The target was a bacterial protein of the MAPEG family, a group of small, helical membrane proteins.

Target sequence: MSNTAIALLGFTSWTLLLASTIAMMRGFLSMKGDHALNSYSPDGADVSAFSNRLCRAHANCLENLPLFAVIGLYALITQQTSALDSLALVLLAARIGQSTIHLISTSVVAVMLRASFFSVQLGLMAWFIFNLI

The site centred on a loop from Ala45 to Ser48 and the following helix, which carries Ala49, Phe50, Asn52 and Arg53. It also took in the loop from Gly33 to Leu37 and helical residues such as Met25, Lys32 and Ile104. The binder was a nanobody of 119 residues, with positions counted sequentially along each chain, not by an antibody convention.

Starting nanobody: QVQLVESGGGLVQPGGSLRLSCAASGSSISGYTMGWYRQAPGEQRESVASMYSDGRTYYADSVKGRFTISRDNAKNTVALQMNSLKPEDTAVYYCHAIPDEFPFFSSYWGQGTQVTVSS

Backbone model:
């Protein structure tokens, strides 16, 4: 399996993990009677600071997954993964790093670190598109 | 271990105001999201307002502009200022604490205070 395929599945699995964590937290809190199952805010702001960070981190992954998915799947379908394979795992690592910092903190330093990881991902996706054209 | 005791509930006319207070003991609230929930008879408990440890707030759409949450970490208290009260606001109001860090699902509840809005 190419590094491009691993990075695609890795990005998807990471996004799924965040979504699953949201679902488990909400399910647990509702089973305890702490919160009505049908009243959760989409951004998690009604529960706690951590719930809000988790929902925001997941949303950011979900917003960017289609960009990488289209690039990566196009490379796979057209047999051009050699254009991506050397850096695809760097993109995945940057995504996981960005999300992890988001879960830990909302400080100015954390925002700057997240912006740096995100810039790497944007630059890599632009580079991948350039190489595929 | 956080123990929470609410006060300030009562009967009030529509359009009136009440201020709920919650005194916390056993631990500092400085690392907690503090919040107010309410439960009307026959209804499930719903979130009304929350304040994160960093001071950011959440309000349910039904109370935005009318309710204000505040906290005093030095006195270990949290308050809910309720203005322009409506009959729909009638409920038992509960103080709630949940950590902002791990374990992020360990929650604590007060015993509740009745708020009744009636002519």
């Amino acid at each position: 399996m190419s590094n491009t395929a691993i990075a695609l599945l890795g990005f998807t699995s990471w996004t799924l993990l965040l979504a699953s964590t949201i679902a488990m937290m909400r399910g647990f809190l509702s089973m305890k009677g702490d919160h009505a199952l049908n009243s959760y805010s989409p951004d998690g702001a009604d529960v706690s600071a951590f719930s809000n960070r988790l929902c925001r981190a997941h949303a950011n992954c979900l917003e960017n997954l289609p960009l990488f998915a289209v690039i990566g799947l196009y490379a796979l379908i057209t047999q051009q993964t050699s254009a991506l394979d050397s850096l695809a795992l760097v993109l995945l690592a940057a995504r996981i790093g960005q999300s992890t910092i988001h879960l830990i903190s909302t400080s100015v330093v954390a925002v700057m670190l997240r912006a740096s990881f995100f810039s790497v991902q944007l630059g890599l996706m632009a580079w991948f598109i350039f190489n595929l054209i | 271990q956080v123990q929470l005791v609410e006060s300030g509930g009562g009967l009030v006319q529509p359009g009136g105001s009440l201020r709920l207070s919650c005194a916390a003991s056993g631990s500092s609230i400085s690392g907690y999201t503090m919040g107010w929930y309410r439960q009307a008879p026959g209804e499930q408990r719903e979130s009304v307002a929350s304040m994160y440890s960093d001071g950011r707030t959440y309000y349910a759409d039904s109370v935005k502009g009318r309710f204000t949450i505040s906290r005093d970490n030095a006195k270990n208290t949290v308050a809910l200022q309720m203005n322009s009260l409506k009959p729909e606001d009638t409920a038992v109001y509960y103080c709630h604490a949940i950590p902002d860090e791990f374990p992020f699902f360990s929650s604590y509840w007060g015993q509740g205070t009745q708020v009744t809005v009636s002519s």

At the outset, the binder's CDR1 and CDR2 loops lay along target residues 45 to 52, and its CDR3 reached Phe28, Lys32, Phe50 and Arg53. Its framework touched target residues 34 to 36 and Asp46. Each variant was compared with the parent, meaning the best design up to that point. All structures and outcomes described here came from computational prediction, and none was measured.

Changing Ile98 to Asn in CDR3 lowered the predicted affinity. The isoleucine had only grazed the target's Leu29, Val47 and Ser48, yet the variant could not be placed reliably on the target. Such light contacts explained little, although a polar amide may have suited the largely nonpolar surroundings poorly.

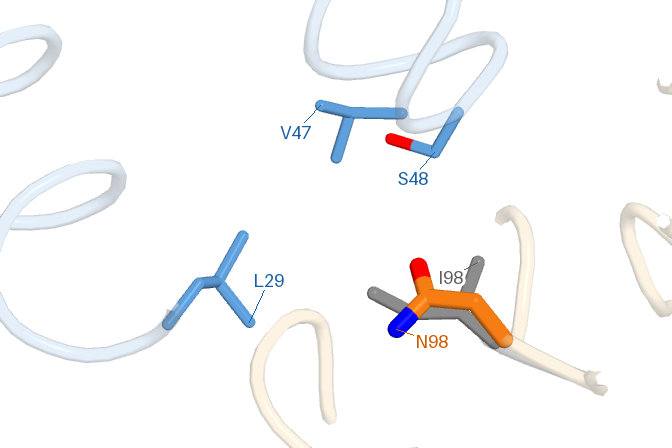
Ile98 to Asn near Leu29, Val47 and Ser48, with the old side chain in gray, the new one in orange and the target's residues in blue. Only one of the repeated predictions is pictured each time, with dashes for its possible hydrogen bonds; the discussion ignores those that don't recur across predictions.

Glu101 to Tyr, also in CDR3, gave a variant that was superior by the score and became the parent. The glutamate had brushed the target's Ile104, and the tyrosine brushed Arg53 instead. The edit exchanged a negative charge for a neutral ring, but neither contact was substantial enough to account for the gain.

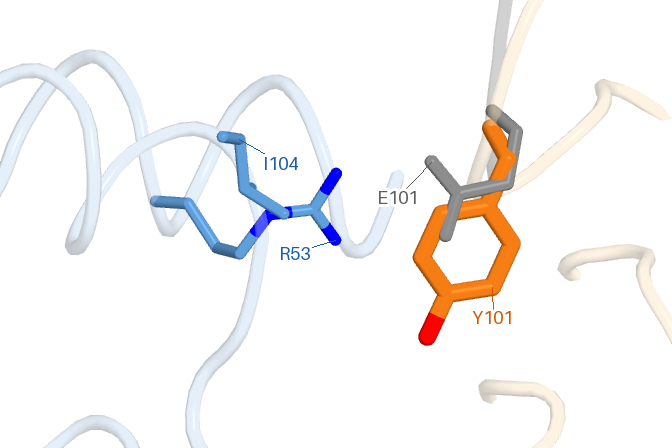
Glu101 to Tyr, with the target's Arg53 and Ile104.

When Phe105 of CDR3 was changed to His, predicted affinity fell sharply, and the edit was discarded. The phenylalanine had rested against the target's Met25 and Phe28 while its backbone hydrogen-bonded to Lys32. With histidine, no dependable binding arrangement emerged. A polar imidazole was plausibly a poor neighbour for those two hydrophobic side chains in this parent.

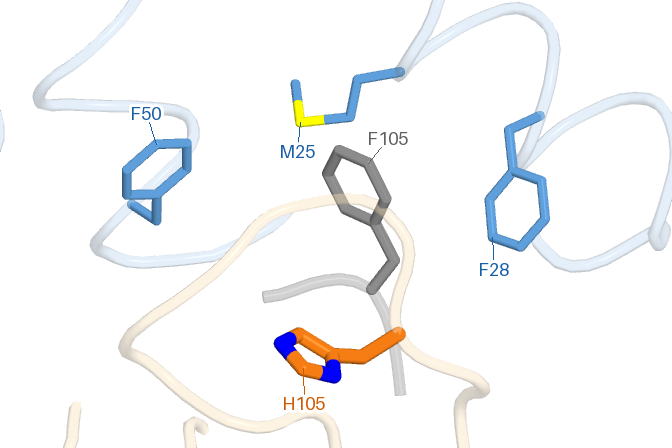
Phe105 to His, shown with Met25, Phe28 and Phe50 of the target.

The variant carrying Tyr52 to Phe in CDR2 had higher predicted affinity and replaced the parent. The tyrosine had hydrogen-bonded to the backbone of the target's Ala45 and lain against Ser48 and Ala49. Phenylalanine, lacking the hydroxyl, gave up that bond but packed against all three residues and Asn52, which suggested that these small side chains offered a good seat for a nonpolar ring.

The wider interface shifted too. The binder's Tyr37, Gln44 and Arg45 gained hydrogen bonds to the target backbone at Asp46, Leu37 and Ala36, respectively, while its Phe105 and Ser107 lost theirs to Lys32. The benefit may therefore have arisen partly in the framework.

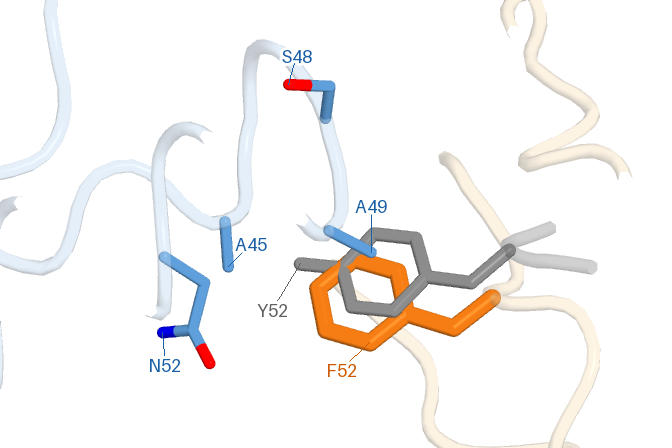
Tyr52 to Phe beside the target's Ala45, Ser48, Ala49 and Asn52.

Ser50 to Gln, nearby in CDR2, proved superior by the score and was carried forward. The serine had made a hydrogen bond to the backbone of the target's Ala45, whereas the longer glutamine lay against Asp46. The bond from the binder's Tyr37 to the Asp46 backbone also disappeared. Since the score improved despite two lost hydrogen bonds, close fit against this loop may have mattered more than either.

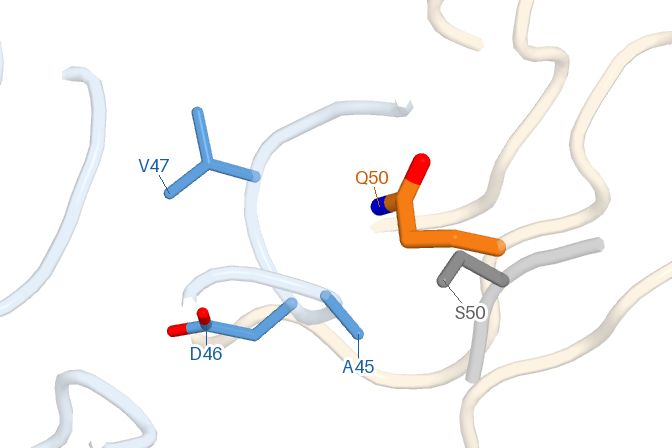
Ser50 to Gln, with target residues Ala45, Asp46 and Val47.

Replacing Phe104 with Leu in CDR3 left predicted affinity essentially unchanged, so the parent was retained. The ring had packed against the target's Phe50, while the leucine turned to Met25, and the binder's Arg45 lost its contact with Asp34. One hydrophobic contact apparently stood in for another, with no need for an aromatic pair.

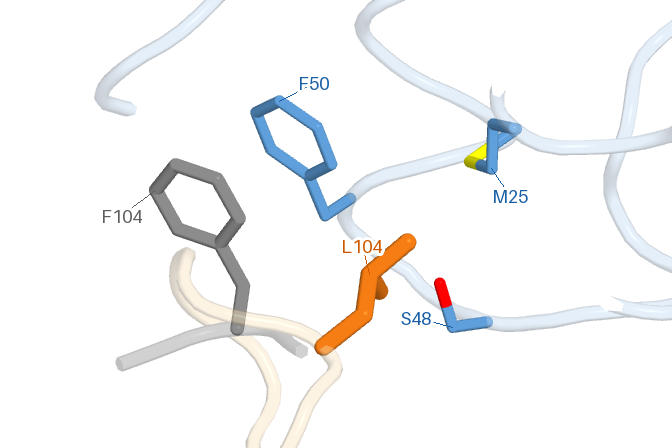
Phe104 to Leu among the target's Met25, Ser48 and Phe50.

Tyr101 to Ser was about level with the parent by the score and was not adopted. In this parent the tyrosine had settled against the target's Arg53 and Ile104, whereas serine made only glancing contact with Phe50 and Arg53. The ring's packing thus seemed dispensable, and the earlier gain here may have owed more to removing glutamate than to adding tyrosine.

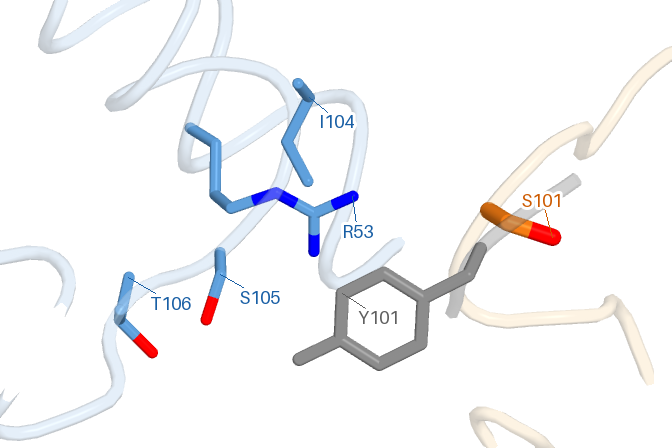
Tyr101 to Ser, shown with Arg53, Ile104, Ser105 and Thr106 of the target.

With Tyr58 changed to Phe in CDR2, predicted affinity was much as before, and the parent stood. Both rings lay against the target's Ala45 and Asp46. The hydroxyl, the only difference between them, appeared to contribute little.

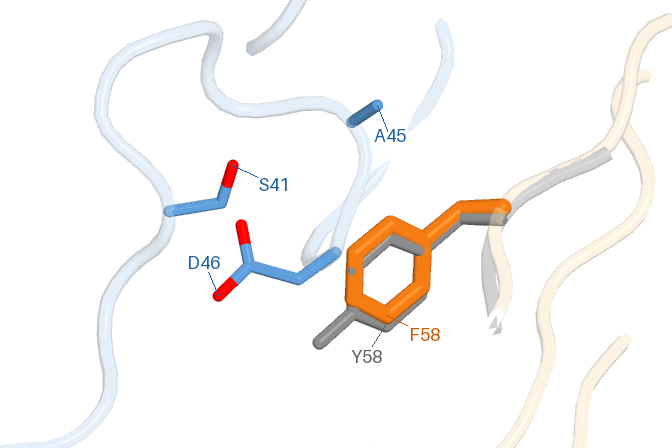
Tyr58 to Phe next to the target's Ser41, Ala45 and Asp46.

Phe52 to Leu produced a variant that was far inferior by the score. The phenylalanine had spanned the target's Ala45, Ser48, Ala49 and Asn52, but the leucine variant yielded no trustworthy model of the complex. Both tyrosine and phenylalanine had occupied this site, so it probably required a broad, flat ring, which a branched aliphatic side chain could not imitate.

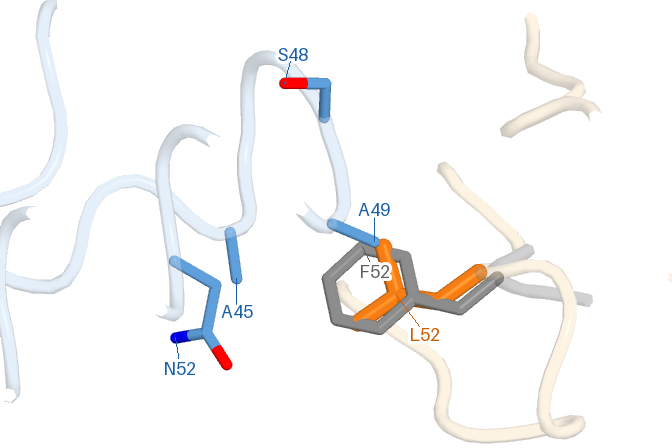
Phe52 to Leu, with Ala45, Ser48, Ala49 and Asn52 of the target.

Substituting Ile for Tyr58 made the predicted affinity much lower. Isoleucine kept the contact with the target's Ala45 but lost Asp46. The binder's framework also gave up contacts, from Gln44 to Leu37, from Arg45 to Asp34 and from Ser47 to Asp46. New ones, from the binder's His96 to Asp34, Ile98 to Leu29 and the Phe105 backbone to Lys32, evidently did not compensate. Given that phenylalanine had been tolerated, a ring at position 58 seemed to help seat the nanobody on the Asp46 loop.

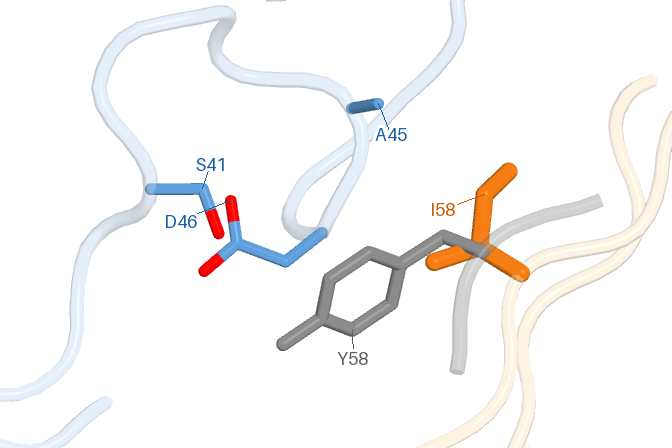
Tyr58 to Ile near target residues Ser41, Ala45 and Asp46.

In CDR1, Thr33 to Asp was markedly inferior by the score. The threonine had packed against the target's Ser48 and hydrogen-bonded to the Ala49 backbone. Aspartate kept a bond to that backbone but moved its packing to Ala49, and the binder's Asp100 lost its hold on both Ala49 and Arg53. A second carboxylate near Asp100 may have repelled it, or may have been costly to shield from water.

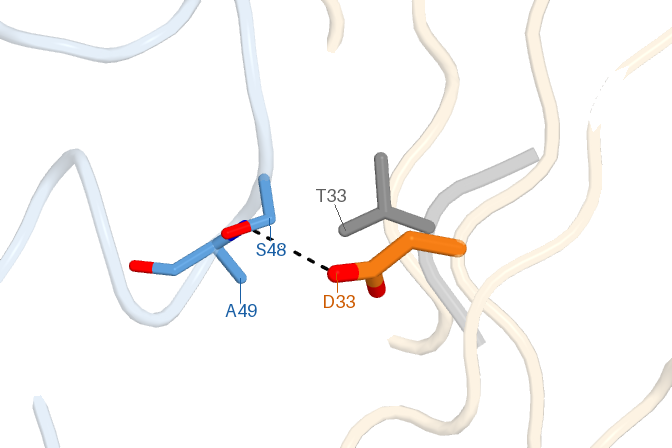
Thr33 to Asp beside the target's Ser48 and Ala49.

Predicted affinity was lower when Asp54 of CDR2 became Pro. The aspartate had only skimmed the target's Thr106, and proline made no lasting contact. Elsewhere the binder's Phe105 backbone and Ser107 gained hydrogen bonds to Lys32 and Asp34, respectively, while its Arg45 came away from Asp34. The local contacts did not explain the decline, but proline restricts the backbone and may have distorted the CDR2 turn.

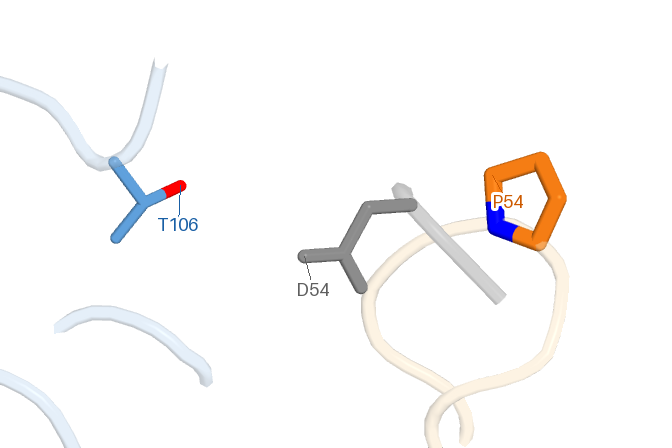
Asp54 to Pro, with the target's Thr106.

Asp100 to His in CDR3 brought a steep drop in predicted affinity. Like aspartate, histidine packed against the target's Ala49 and hydrogen-bonded to Arg53 through its own backbone. The binder's Thr33, however, lost its contacts with both Ser48 and Ala49. The bulkier ring may have displaced the threonine, and any attraction between the carboxylate and Arg53 would also have gone. Positions 33 and 100 appeared coupled, since an edit at either had disturbed the other.

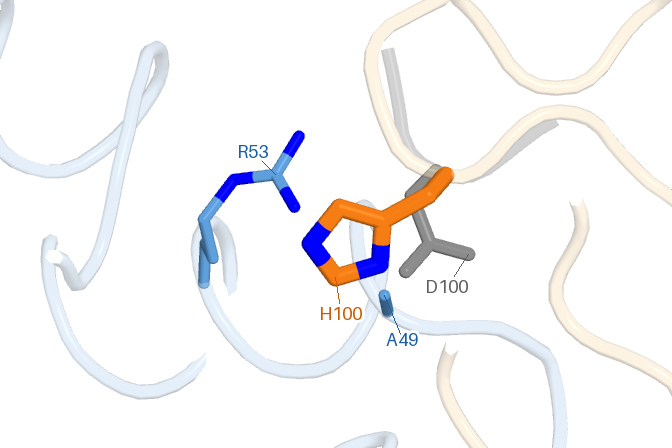
Asp100 to His, shown with Ala49 and Arg53 of the target.

Phe105 to Gly made no appreciable difference to the score, and the parent was kept. By this stage the phenylalanine only grazed the target's Met25 and Phe50. Glycine had no persistent contact, while the binder's Pro103 came to rest against Phe50. Histidine had been tried in an earlier parent where position 105 was more engaged, so the contrast could reflect either that change of setting or a polar ring being more disruptive than no side chain.

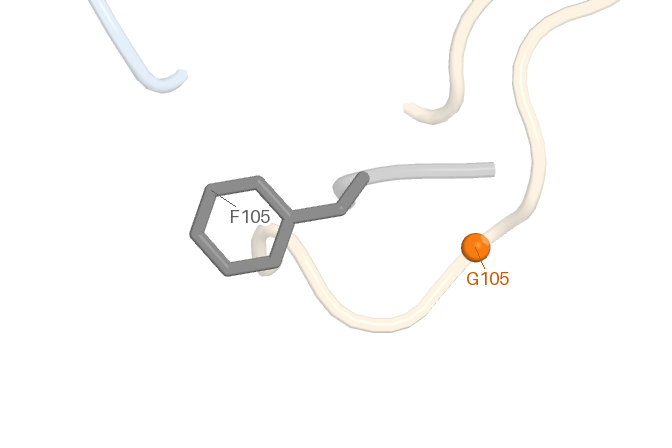
Phe105 to Gly, with the old binder laid onto the new pose and no target residue close enough to be drawn.

Exchanging Tyr101 for Ile left predicted affinity about the same, and the tyrosine stayed. Its packing against the target's Arg53 and Ile104 gave way to a hydrogen bond from the isoleucine backbone to Arg53. Three very different neutral side chains had now performed alike, which suggested that shape mattered little here.

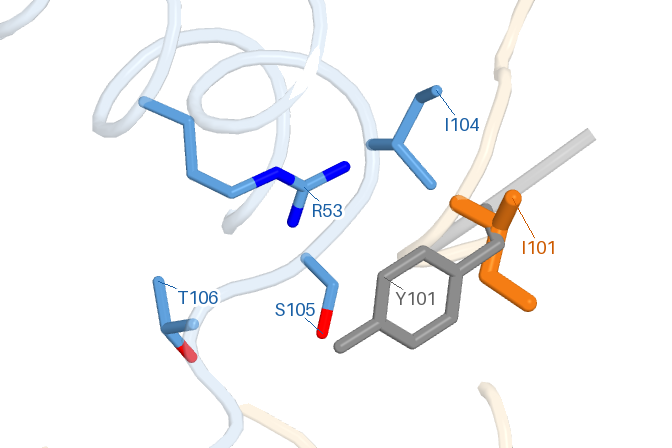
Tyr101 to Ile, with the target's Arg53, Ile104, Ser105 and Thr106.

The best design overall combined Glu101 to Tyr, Tyr52 to Phe and Ser50 to Gln. It was far superior to the starting nanobody by the score, and its interface was predicted with confidence.

Final nanobody: QVQLVESGGGLVQPGGSLRLSCAASGSSISGYTMGWYRQAPGEQRESVAQMFSDGRTYYADSVKGRFTISRDNAKNTVALQMNSLKPEDTAVYYCHAIPDYFPFFSSYWGQGTQVTVSS

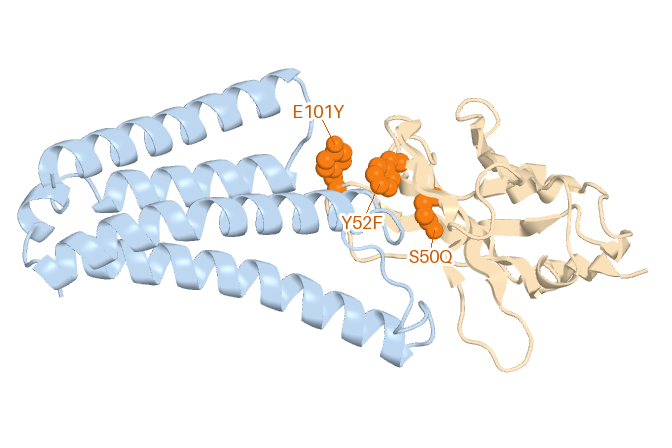
The whole final complex, with the target in pale blue, the binder in pale orange and the side chains that differ from the start as orange spheres.

The predictions favored a binder fitted closely to the target's stretch from Ala45 to Arg53. On the binder, that meant aromatic rings at positions 52 and 58, preferably Phe at 52 and either Tyr or Phe at 58, with Gln50 lying against the target's Asp46. Small, neutral Thr33 and acidic Asp100 were favored as a pair around the target's Ala49. In the final model, the binder's Arg56 also hydrogen-bonded to Asn52, and framework residues Gln44, Arg45, Ser47 and Trp109 met the target's loops, although none of these was varied.

There was more freedom in CDR3, where position 101 accepted each neutral residue tried, position 104 took Phe or Leu, and position 105 could lose its side chain in the final parent. The predictions disfavored aliphatic replacements for the two CDR2 rings, Asp at 33, Pro at 54, Asn at 98, His at 100 and, in the earlier parents where they were examined, Glu at 101 and His at 105.